# An antibody against a SpoIIAA-like protein from Aquimarina

The antibody covers a surface of this SpoIIAA-like protein where helices present aromatic and aliphatic side chains, bordered by loops bearing small polar and acidic residues. All structures and binding effects described here are model predictions, and none is an experimental finding.

Target: MPYKINETLLSKHDIGIGSFYFYNNLLISEINEGVTMSVDNTKELYKLIDKYYGKSTPFVYIANRIHSYSFEPTGHYDFEKTFPNAKALAVVVYDKINTRAAEFEKVFVGPPMAIFNNVDKAIDWIQQYIPKD

Starting antibody: VH: DVQLQESGPSLVKPSQTLSLTCSVTGDSVTSDAWSWIRKFPGNRLEYMGYVNRHGRPSYNPSLKSRISITRDTSKNQYYLDLNSVTTEDTATYYCANLLRSYWGQGTLVTVSA VL: DIVLTQSPATLSVTPGNSVSLSCRASQSVGAFLHWYQQKSHESPRLLIKYASQSVSGIPSRFSGSGSGTDFTLSINSVETEDFGMYFCQQTLVYPLTFGGGTKLEIK

Predicted structure:
Amino acid sequence: MPYKINETLLSKHDIGIGSFYFYNNLLISEINEGVTMSVDNTKELYKLIDKYYGKSTPFVYIANRIHSYSFEPTGHYDFEKTFPNAKALAVVVYDKINTRAAEFEKVFVGPPMAIFNNVDKAIDWIQQYIPKD
Amino acid sequence: DVQLQESGPSLVKPSQTLSLTCSVTGDSVTSDAWSWIRKFPGNRLEYMGYVNRHGRPSYNPSLKSRISITRDTSKNQYYLDLNSVTTEDTATYYCANLLRSYWGQGTLVTVSA
Amino acid sequence: DIVLTQSPATLSVTPGNSVSLSCRASQSVGAFLHWYQQKSHESPRLLIKYASQSVSGIPSRFSGSGSGTDFTLSINSVETEDFGMYFCQQTLVYPLTFGGGTKLEIK
Repeated sequence: MPYKINETLLSKHDIGIGSFYFYNNLLISEINEGVTMSVDNTKELYKLIDKYYGKSTPFVYIANRIHSYSFEPTGHYDFEKTFPNAKALAVVVYDKINTRAAEFEKVFVGPPMAIFNNVDKAIDWIQQYIPKD
Repeated sequence: DVQLQESGPSLVKPSQTLSLTCSVTGDSVTSDAWSWIRKFPGNRLEYMGYVNRHGRPSYNPSLKSRISITRDTSKNQYYLDLNSVTTEDTATYYCANLLRSYWGQGTLVTVSA
Repeated sequence: DIVLTQSPATLSVTPGNSVSLSCRASQSVGAFLHWYQQKSHESPRLLIKYASQSVSGIPSRFSGSGSGTDFTLSINSVETEDFGMYFCQQTLVYPLTFGGGTKLEIK
């Protein structure tokens, strides 16, 4: 499902772990229910990020957690080394336990991070971290 | 190859402050979040708190008024201070990184008059 | 706080037999549940991460299953070196919590 954003959608990719919406400087993810993220099952996602943004094009990302999935929070350490051009994270969650989980996740995130219950608010907030031409 | 080693007194009197040091080698104390965990004589484990990559601590609410966790980046160490101890604080104390499953050997601290 | 309840408290087993250890969470932790072994005078050792993922260096006789609130650690063909304490841990929300433990002992 496309999001209402003031950027052109470059592509939507449906891969094994979920759906990923790539804009010029914004990535939105929707990870599938019950996925446990691993090095092996995220390799394709890393290739896609590298394809659209490389290591130098600034981008921000929104994790739209419409489904429950699991990941190692220290994975943020390795992601940030791989993509130093990732400038901010917004996490969208829809219940109290996942809100608490996202608050704990912040411990492992270096760039600015904020938690929302609404995708439109996340999109509004994250615009400030996209460099403008 | 991360290694953690606890050090400090093995005996502390009631009402005193329990102070422990964790020495970290193989990684920088600024590269991860570092925690203190204790095991009571009945085998109950308790997460006491941690200090994050930026030096900001967070504490288990059960200990909030008595606990302090700090670090020294030049020595690559982090510390536990537990105030106003009682005999109920007798436990084996471990340092560990928060989620990466590296643990020190543990040090038994007895609180006794 | 999320309470983890382990059962049984003590499990007596003859080496060679298989056992299952239970951990139940007071609210869903998804797959953010891990299993540790602790032998006397040793530090806890991670056996299973994220409910069912293997850990390098851990014998394949250890396996985990479950999600949400109900989790199981299985040990196929228990060996004498396996006797000791077993703890589950949740890492979904702070404070992180451990179960009360299951003692595995020789029958």

H: and L: mark the heavy and light chains, each numbered sequentially; unprefixed residues belong to the target. Each step is built on, and compared with, the best design so far.

## The heavy-chain loops

Problem 1. H:D32 hydrogen-bonds to Y77, H:Y50 rests on V107, and H:L99 packs against P73, F104 and F108. What does H:D32V + H:Y50F + H:L99W do?

Solution. Computed binding goes down. H:F50 adds F104, but the Y77 hydrogen bond disappears, H:W99 trades P73 for T74, and H:L98 loses both phenylalanines. The tryptophan may crowd its neighbour.

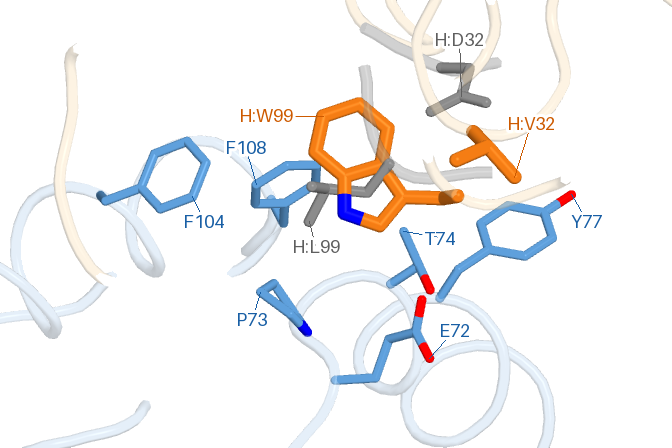
H:L99W and H:D32V near P73, T74, Y77, F104 and F108, with old side chains gray, new ones orange and target residues blue. Dashes in these pictures mark polar contacts in a single prediction; the text goes by what most predictions agree on, which may be fewer bonds.

Problem 2. Does H:Y50V, which removes the ring lying on V107, matter?

Solution. It is predicted to be tolerated, with no clear gain, so tyrosine stays. Valine still reaches V107, and H:N52 now packs there and bonds to its backbone, perhaps compensating.

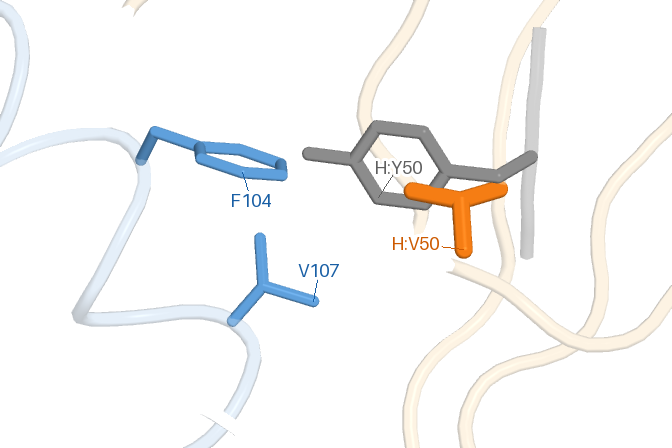
H:Y50V beside F104 and V107.

Problem 3. H:H54, in CDR-H2, has no steady target contact. Can H:H54K make a difference?

Solution. The mutant is predicted to bind better and is carried forward. The lysine only grazes G110, so the contacts do not explain the gain.

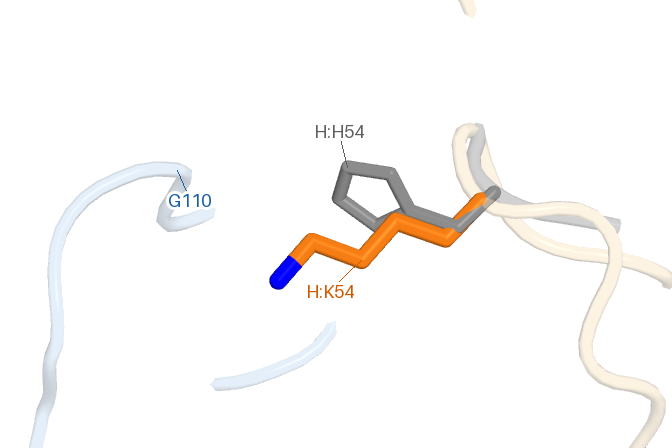
H:H54K beside G110.

## CDR-L3 and the surrounding loops

Problem 4. L:L92 packs on I97 and A101. L:Y94 and L:L96 touch F104, and the L:Y94 backbone bonds to R100. How does L:L92F + L:Y94W + L:L96G fare?

Solution. It is a far poorer predicted binder, and no reliable complex emerges. Two larger rings and a flexible glycine may spoil the loop's fit against the helix.

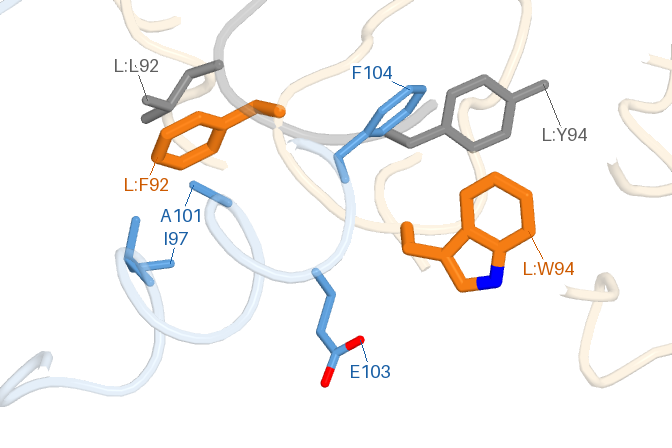
L:L92F and L:Y94W near I97, A101 and F104.

Problem 5. L:F32 covers S70 and P73, while H:Y50, L:L92 and L:Y94 keep the contacts described above. What follows from H:Y50F + L:F32N + L:L92P + L:Y94T?

Solution. The design is predicted to bind worse. New hydrogen bonds reach S70 and A101, but the R100 bond goes, and H:L98 and H:L99 both leave F104. The polar gains may not repay the lost packing.

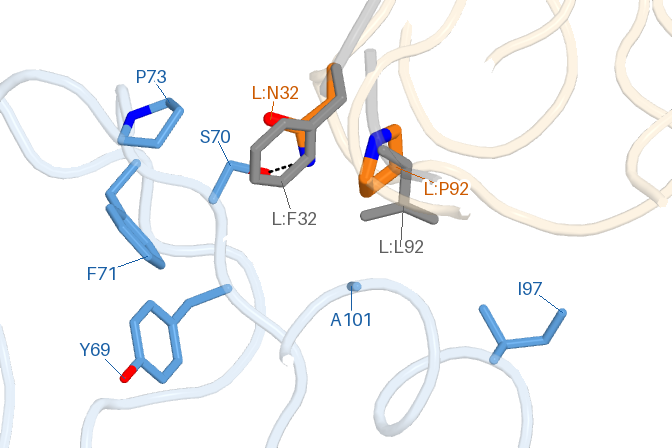
L:F32N and L:L92P near S70, P73, I97 and A101.

Problem 6. H:A33 only brushes Y77 and V107, L:Q53 brushes T36, and L:Y94 holds R100 and F104. What about H:A33V + L:Q53K + L:Y94L?

Solution. Computed binding goes up, and all three are kept. H:V33 packs on V107 and F108, L:K53 forms a salt bridge with E72 and bonds to the M37 backbone, and L:L94 preserves the tyrosine's contacts. Added packing and charge pairing are both plausible causes.

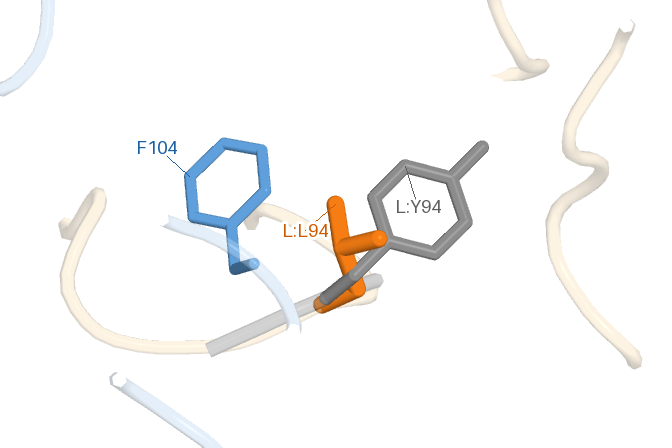
L:Y94L beside F104.

## Y77 and the phenylalanine patch

Problem 7. H:D32 hydrogen-bonds to Y77. What happens when H:D32E lengthens the acid?

Solution. Predicted binding is about unchanged, and aspartate stays. Glutamate hardly reaches Y77, suggesting that this particular bond is dispensable.

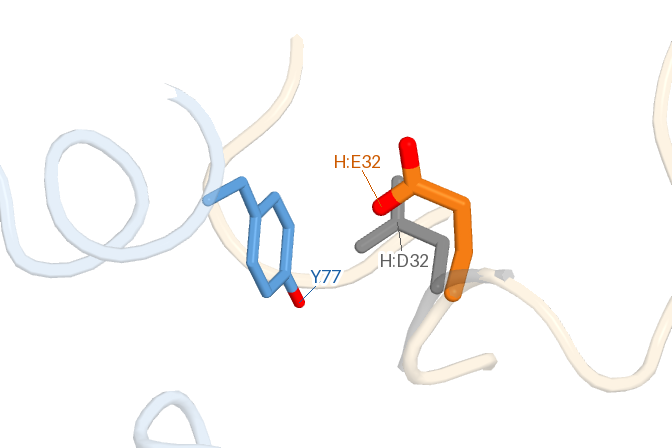
H:D32E beside Y77.

Problem 8. H:R53 packs on Y77 and bonds to the F108 backbone. H:L99 touches P73, F104 and F108, L:Y50 covers F71, E72 and P73, and L:K53 holds E72 and M37. What does H:R53L + H:L99M + L:Y50F + L:K53N bring?

Solution. It is predicted to be very damaging. Methionine keeps the leucine's contacts, but H:L53 cannot bond to F108, L:F50 loses P73, and L:N53 disengages. Losing polar links on both chains is a likely cost.

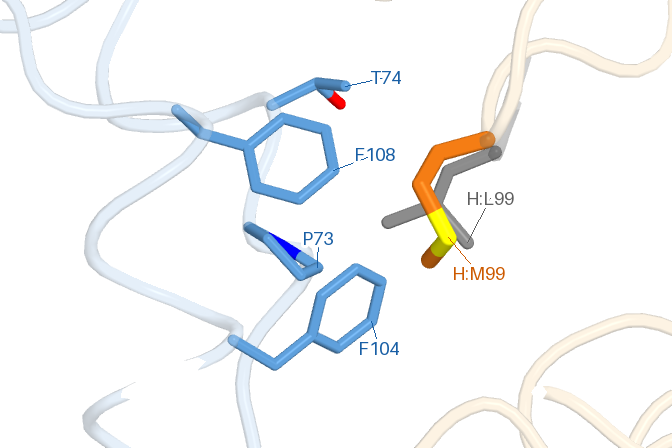
H:L99M among P73, T74, F104 and F108.

Problem 9. H:L99 sits against P73 and the phenylalanines, the L:A31 backbone bonds to S70, and L:L94 holds R100 and F104. How does H:L99W + L:A31Q + L:L94Y compare?

Solution. This is a poorer predicted binder. H:W99 adds T74 and L:Q31 bonds to T36 and S70, yet H:L98 loses F104 and H:R100 leaves T74 and Y77. As in step 1, tryptophan may displace its neighbours.

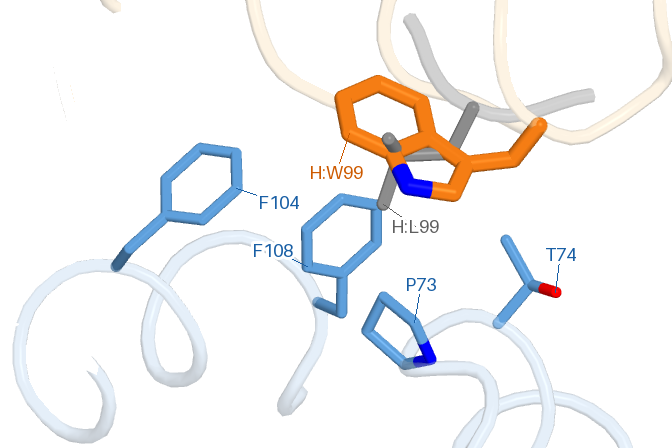
H:L99W among P73, T74, F104 and F108.

Problem 10. H:D32S puts a small neutral residue in place of the acid bonded to Y77. What results?

Solution. Computed binding falls. Serine packs on Y77 without the hydrogen bond, and the distant L:A31 and L:F32 lose S70. Since glutamate also gives up that bond without a predicted penalty, the charge may be what matters.

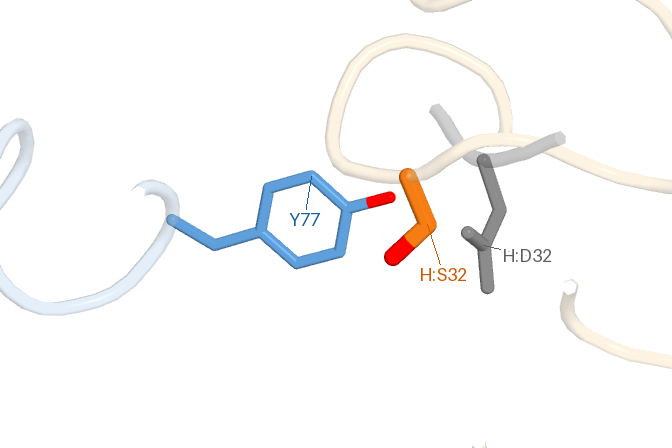
H:D32S beside Y77.

## CDR-H3 and the light-chain edge

Problem 11. H:V33 packs on V107 and F108, H:Y50 on V107, H:L99 on P73 and both phenylalanines, and L:Y50 on F71 through P73. What does H:V33L + H:Y50V + H:L99T + L:Y50K do?

Solution. The combination is predicted to bind worse. L:K50 pairs with E72 but gives up the ring's packing, H:T99 leaves P73 and F104, and H:R100 leaves T74 and Y77. Thinner nonpolar cover may outweigh the new salt bridge.

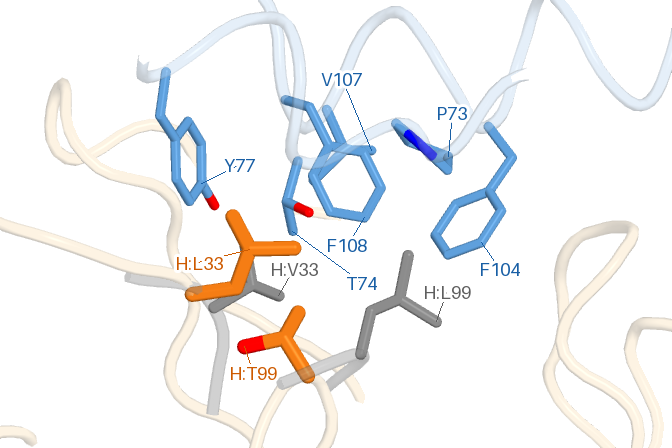
H:L99T and H:V33L near P73, T74, F104, V107 and F108.

Problem 12. H:L98 touches F104, L:F32 spans S70, F71 and P73, and the framework residue L:K49 pairs with E72. What follows from H:L98I + L:F32L + L:K49H?

Solution. It is predicted to be damaging. H:I98 adds F108, but L:L32 keeps only S70, the L:K49 salt bridge vanishes, and H:L99 and H:R100 lose contacts. Blame cannot be assigned to one mutation.

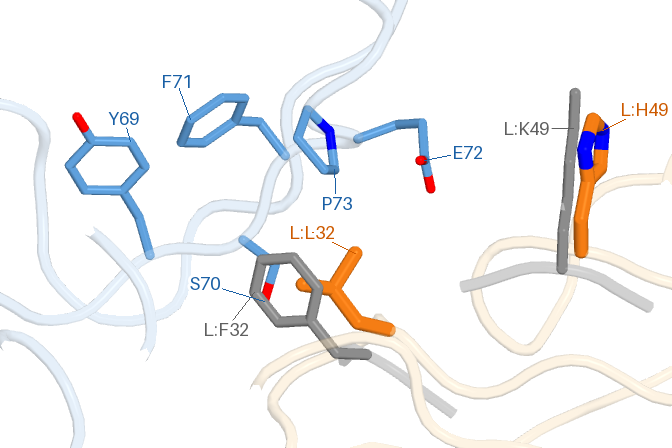
L:F32L and L:K49H near S70, F71, E72 and P73.

Problem 13. H:L99 and L:F32 both meet P73, the L:A31 backbone holds S70, and L:L92 packs on I97 and A101. How does H:L99V + L:A31K + L:F32S + L:L92N fare?

Solution. It is a better predicted binder, and all four are carried forward. H:V99 retains P73 and F108, while L:S32 and L:N92 hardly touch the target and L:K49 releases E72. L:K31 adds a bond to the G34 backbone, L:K53 bonds to S38, and L:Y50 gains T36. Smaller side chains may let the light chain settle against these loops.

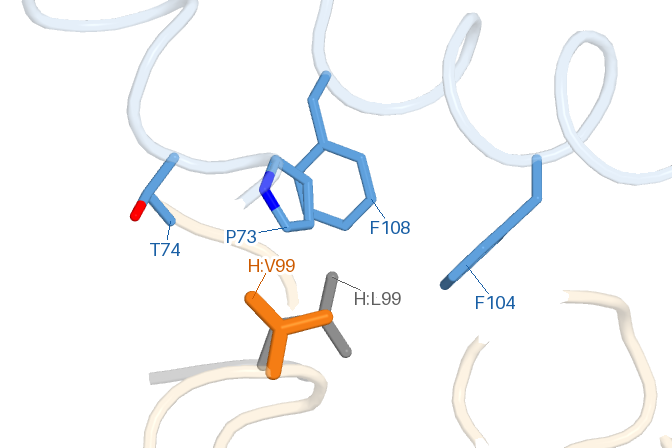
H:L99V among P73, T74, F104 and F108.

## CDR-L2 and CDR-H2

Problem 14. H:S31 brushes Y77, H:R53 packs on it, and L:Y50 lies on T36 and E72. What about H:S31P + H:R53I + L:Y50R?

Solution. Computed binding drops sharply, and the antibody cannot be placed with confidence. Altered packing at both ends of the site may be responsible, though there are no reliable contacts to inspect.

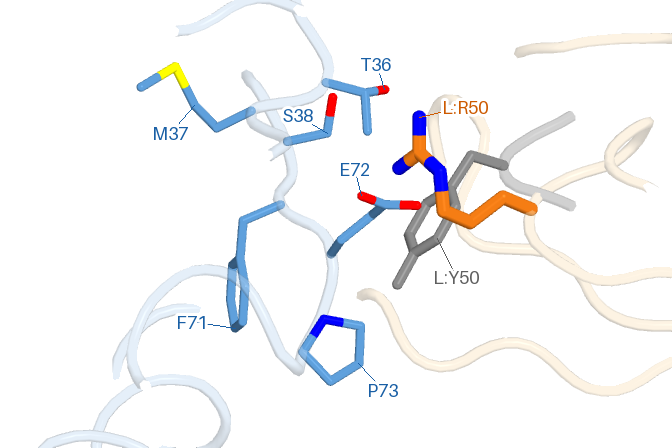
L:Y50R near T36, S38, F71 and E72.

Problem 15. H:Y50 touches V107, L:G30 brushes S70, L:K31 bonds to G34 and S70, and L:Y50 covers T36 and E72. What does H:Y50I + L:G30W + L:K31Y + L:Y50W bring?

Solution. It is predicted to bind much worse. The new rings reach S68, N98, F71 and P73, but the hydrogen bonds to G34 and S38 disappear. Their bulk may prevent a close fit to the loops.

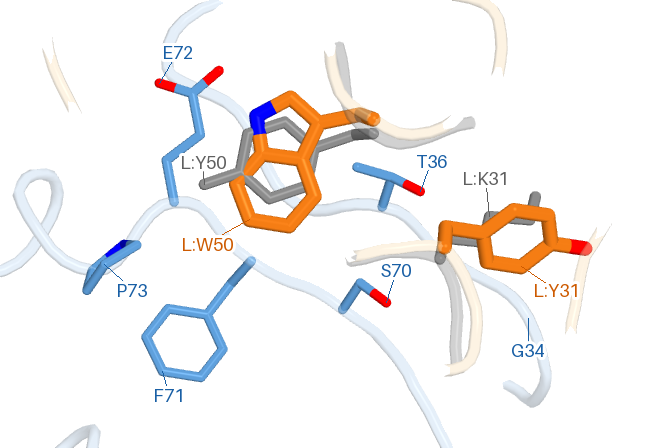
L:Y50W and L:K31Y near G34, T36, S70, F71 and E72.

Problem 16. L:Y50 packs on T36 and the acidic E72. What does L:Y50K do alone?

Solution. The mutation is predicted to be severely damaging. Lysine touches E72 and bonds to the F71 backbone, but T36 is released, L:K31 loses S70 and L:K53 loses S38. Tyrosine seems to position its neighbours for those bonds.

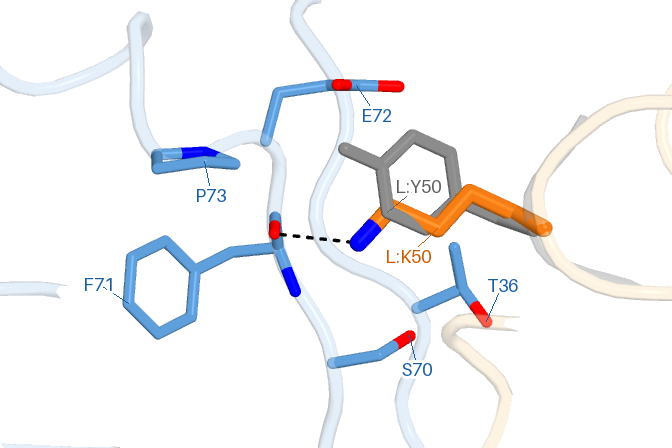
L:Y50K near T36, S70, F71 and E72.

Problem 17. H:R53 packs on Y77, H:V99 on P73 and F108, and L:Y50 on T36 and E72, while L:K53 links S38, D40 and E72. How does H:R53F + H:V99I + L:Y50H + L:K53H compare?

Solution. It is a far poorer predicted binder, with no dependable binding geometry. Histidine is shorter than lysine and mostly neutral, so it probably cannot bridge the two acids, although any of the four changes could contribute.

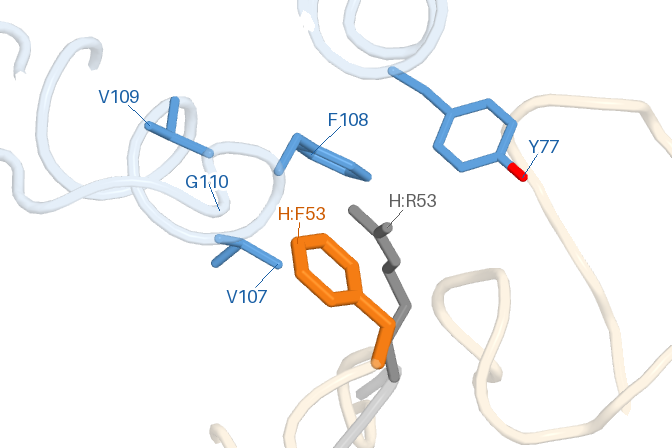
H:R53F near Y77, V107 and F108.

## What this target wants

The design from step 13 is the best overall. It has a confidently modelled interface and is predicted to bind far better than the starting antibody.

Final design: VH: DVQLQESGPSLVKPSQTLSLTCSVTGDSVTSDVWSWIRKFPGNRLEYMGYVNRKGRPSYNPSLKSRISITRDTSKNQYYLDLNSVTTEDTATYYCANLVRSYWGQGTLVTVSA VL: DIVLTQSPATLSVTPGNSVSLSCRASQSVGKSLHWYQQKSHESPRLLIKYASKSVSGIPSRFSGSGSGTDFTLSINSVETEDFGMYFCQQTNVLPLTFGGGTKLEIK

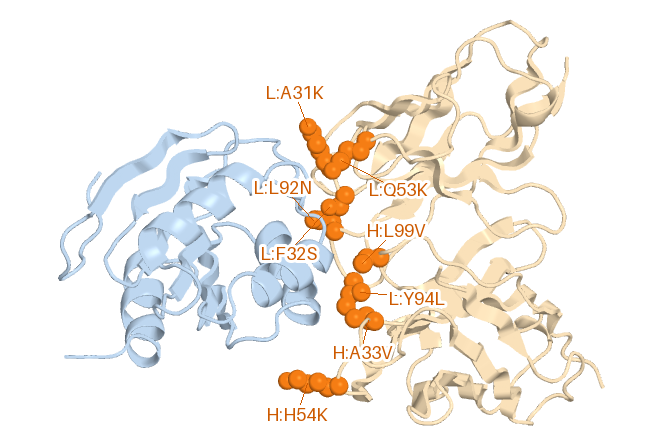
The final complex, target pale blue and antibody pale orange, with side chains that differ from the start as orange spheres.

The predictions favor modest aliphatic side chains on the hydrophobic surface around P73, F104, V107 and F108, supplied by H:V33, H:L98, H:V99, L:L94 and L:L96, with L:V93 covering I97, R100 and A101. H:Y50 tolerates valine. Beside Y77 they favor an acid at H:32 and keeping H:R53, whose replacements all come in much poorer predicted binders.

Along the polar loops they favor tyrosine at L:50, lysine at L:53 facing S38, D40 and E72, and lysine at L:31 reaching G34, with small polar residues at L:32 and L:92. Lysine at H:54 is favored without an evident reason. Apart from H:H54K, the adopted mutations arrive in groups, so their individual worth is uncertain.

The predictions argue against lysine at L:50, even with an acid nearby, and against serine at H:32. More tentatively, they disfavor tryptophan at H:99 and added bulky rings in CDR-L1 and CDR-L3.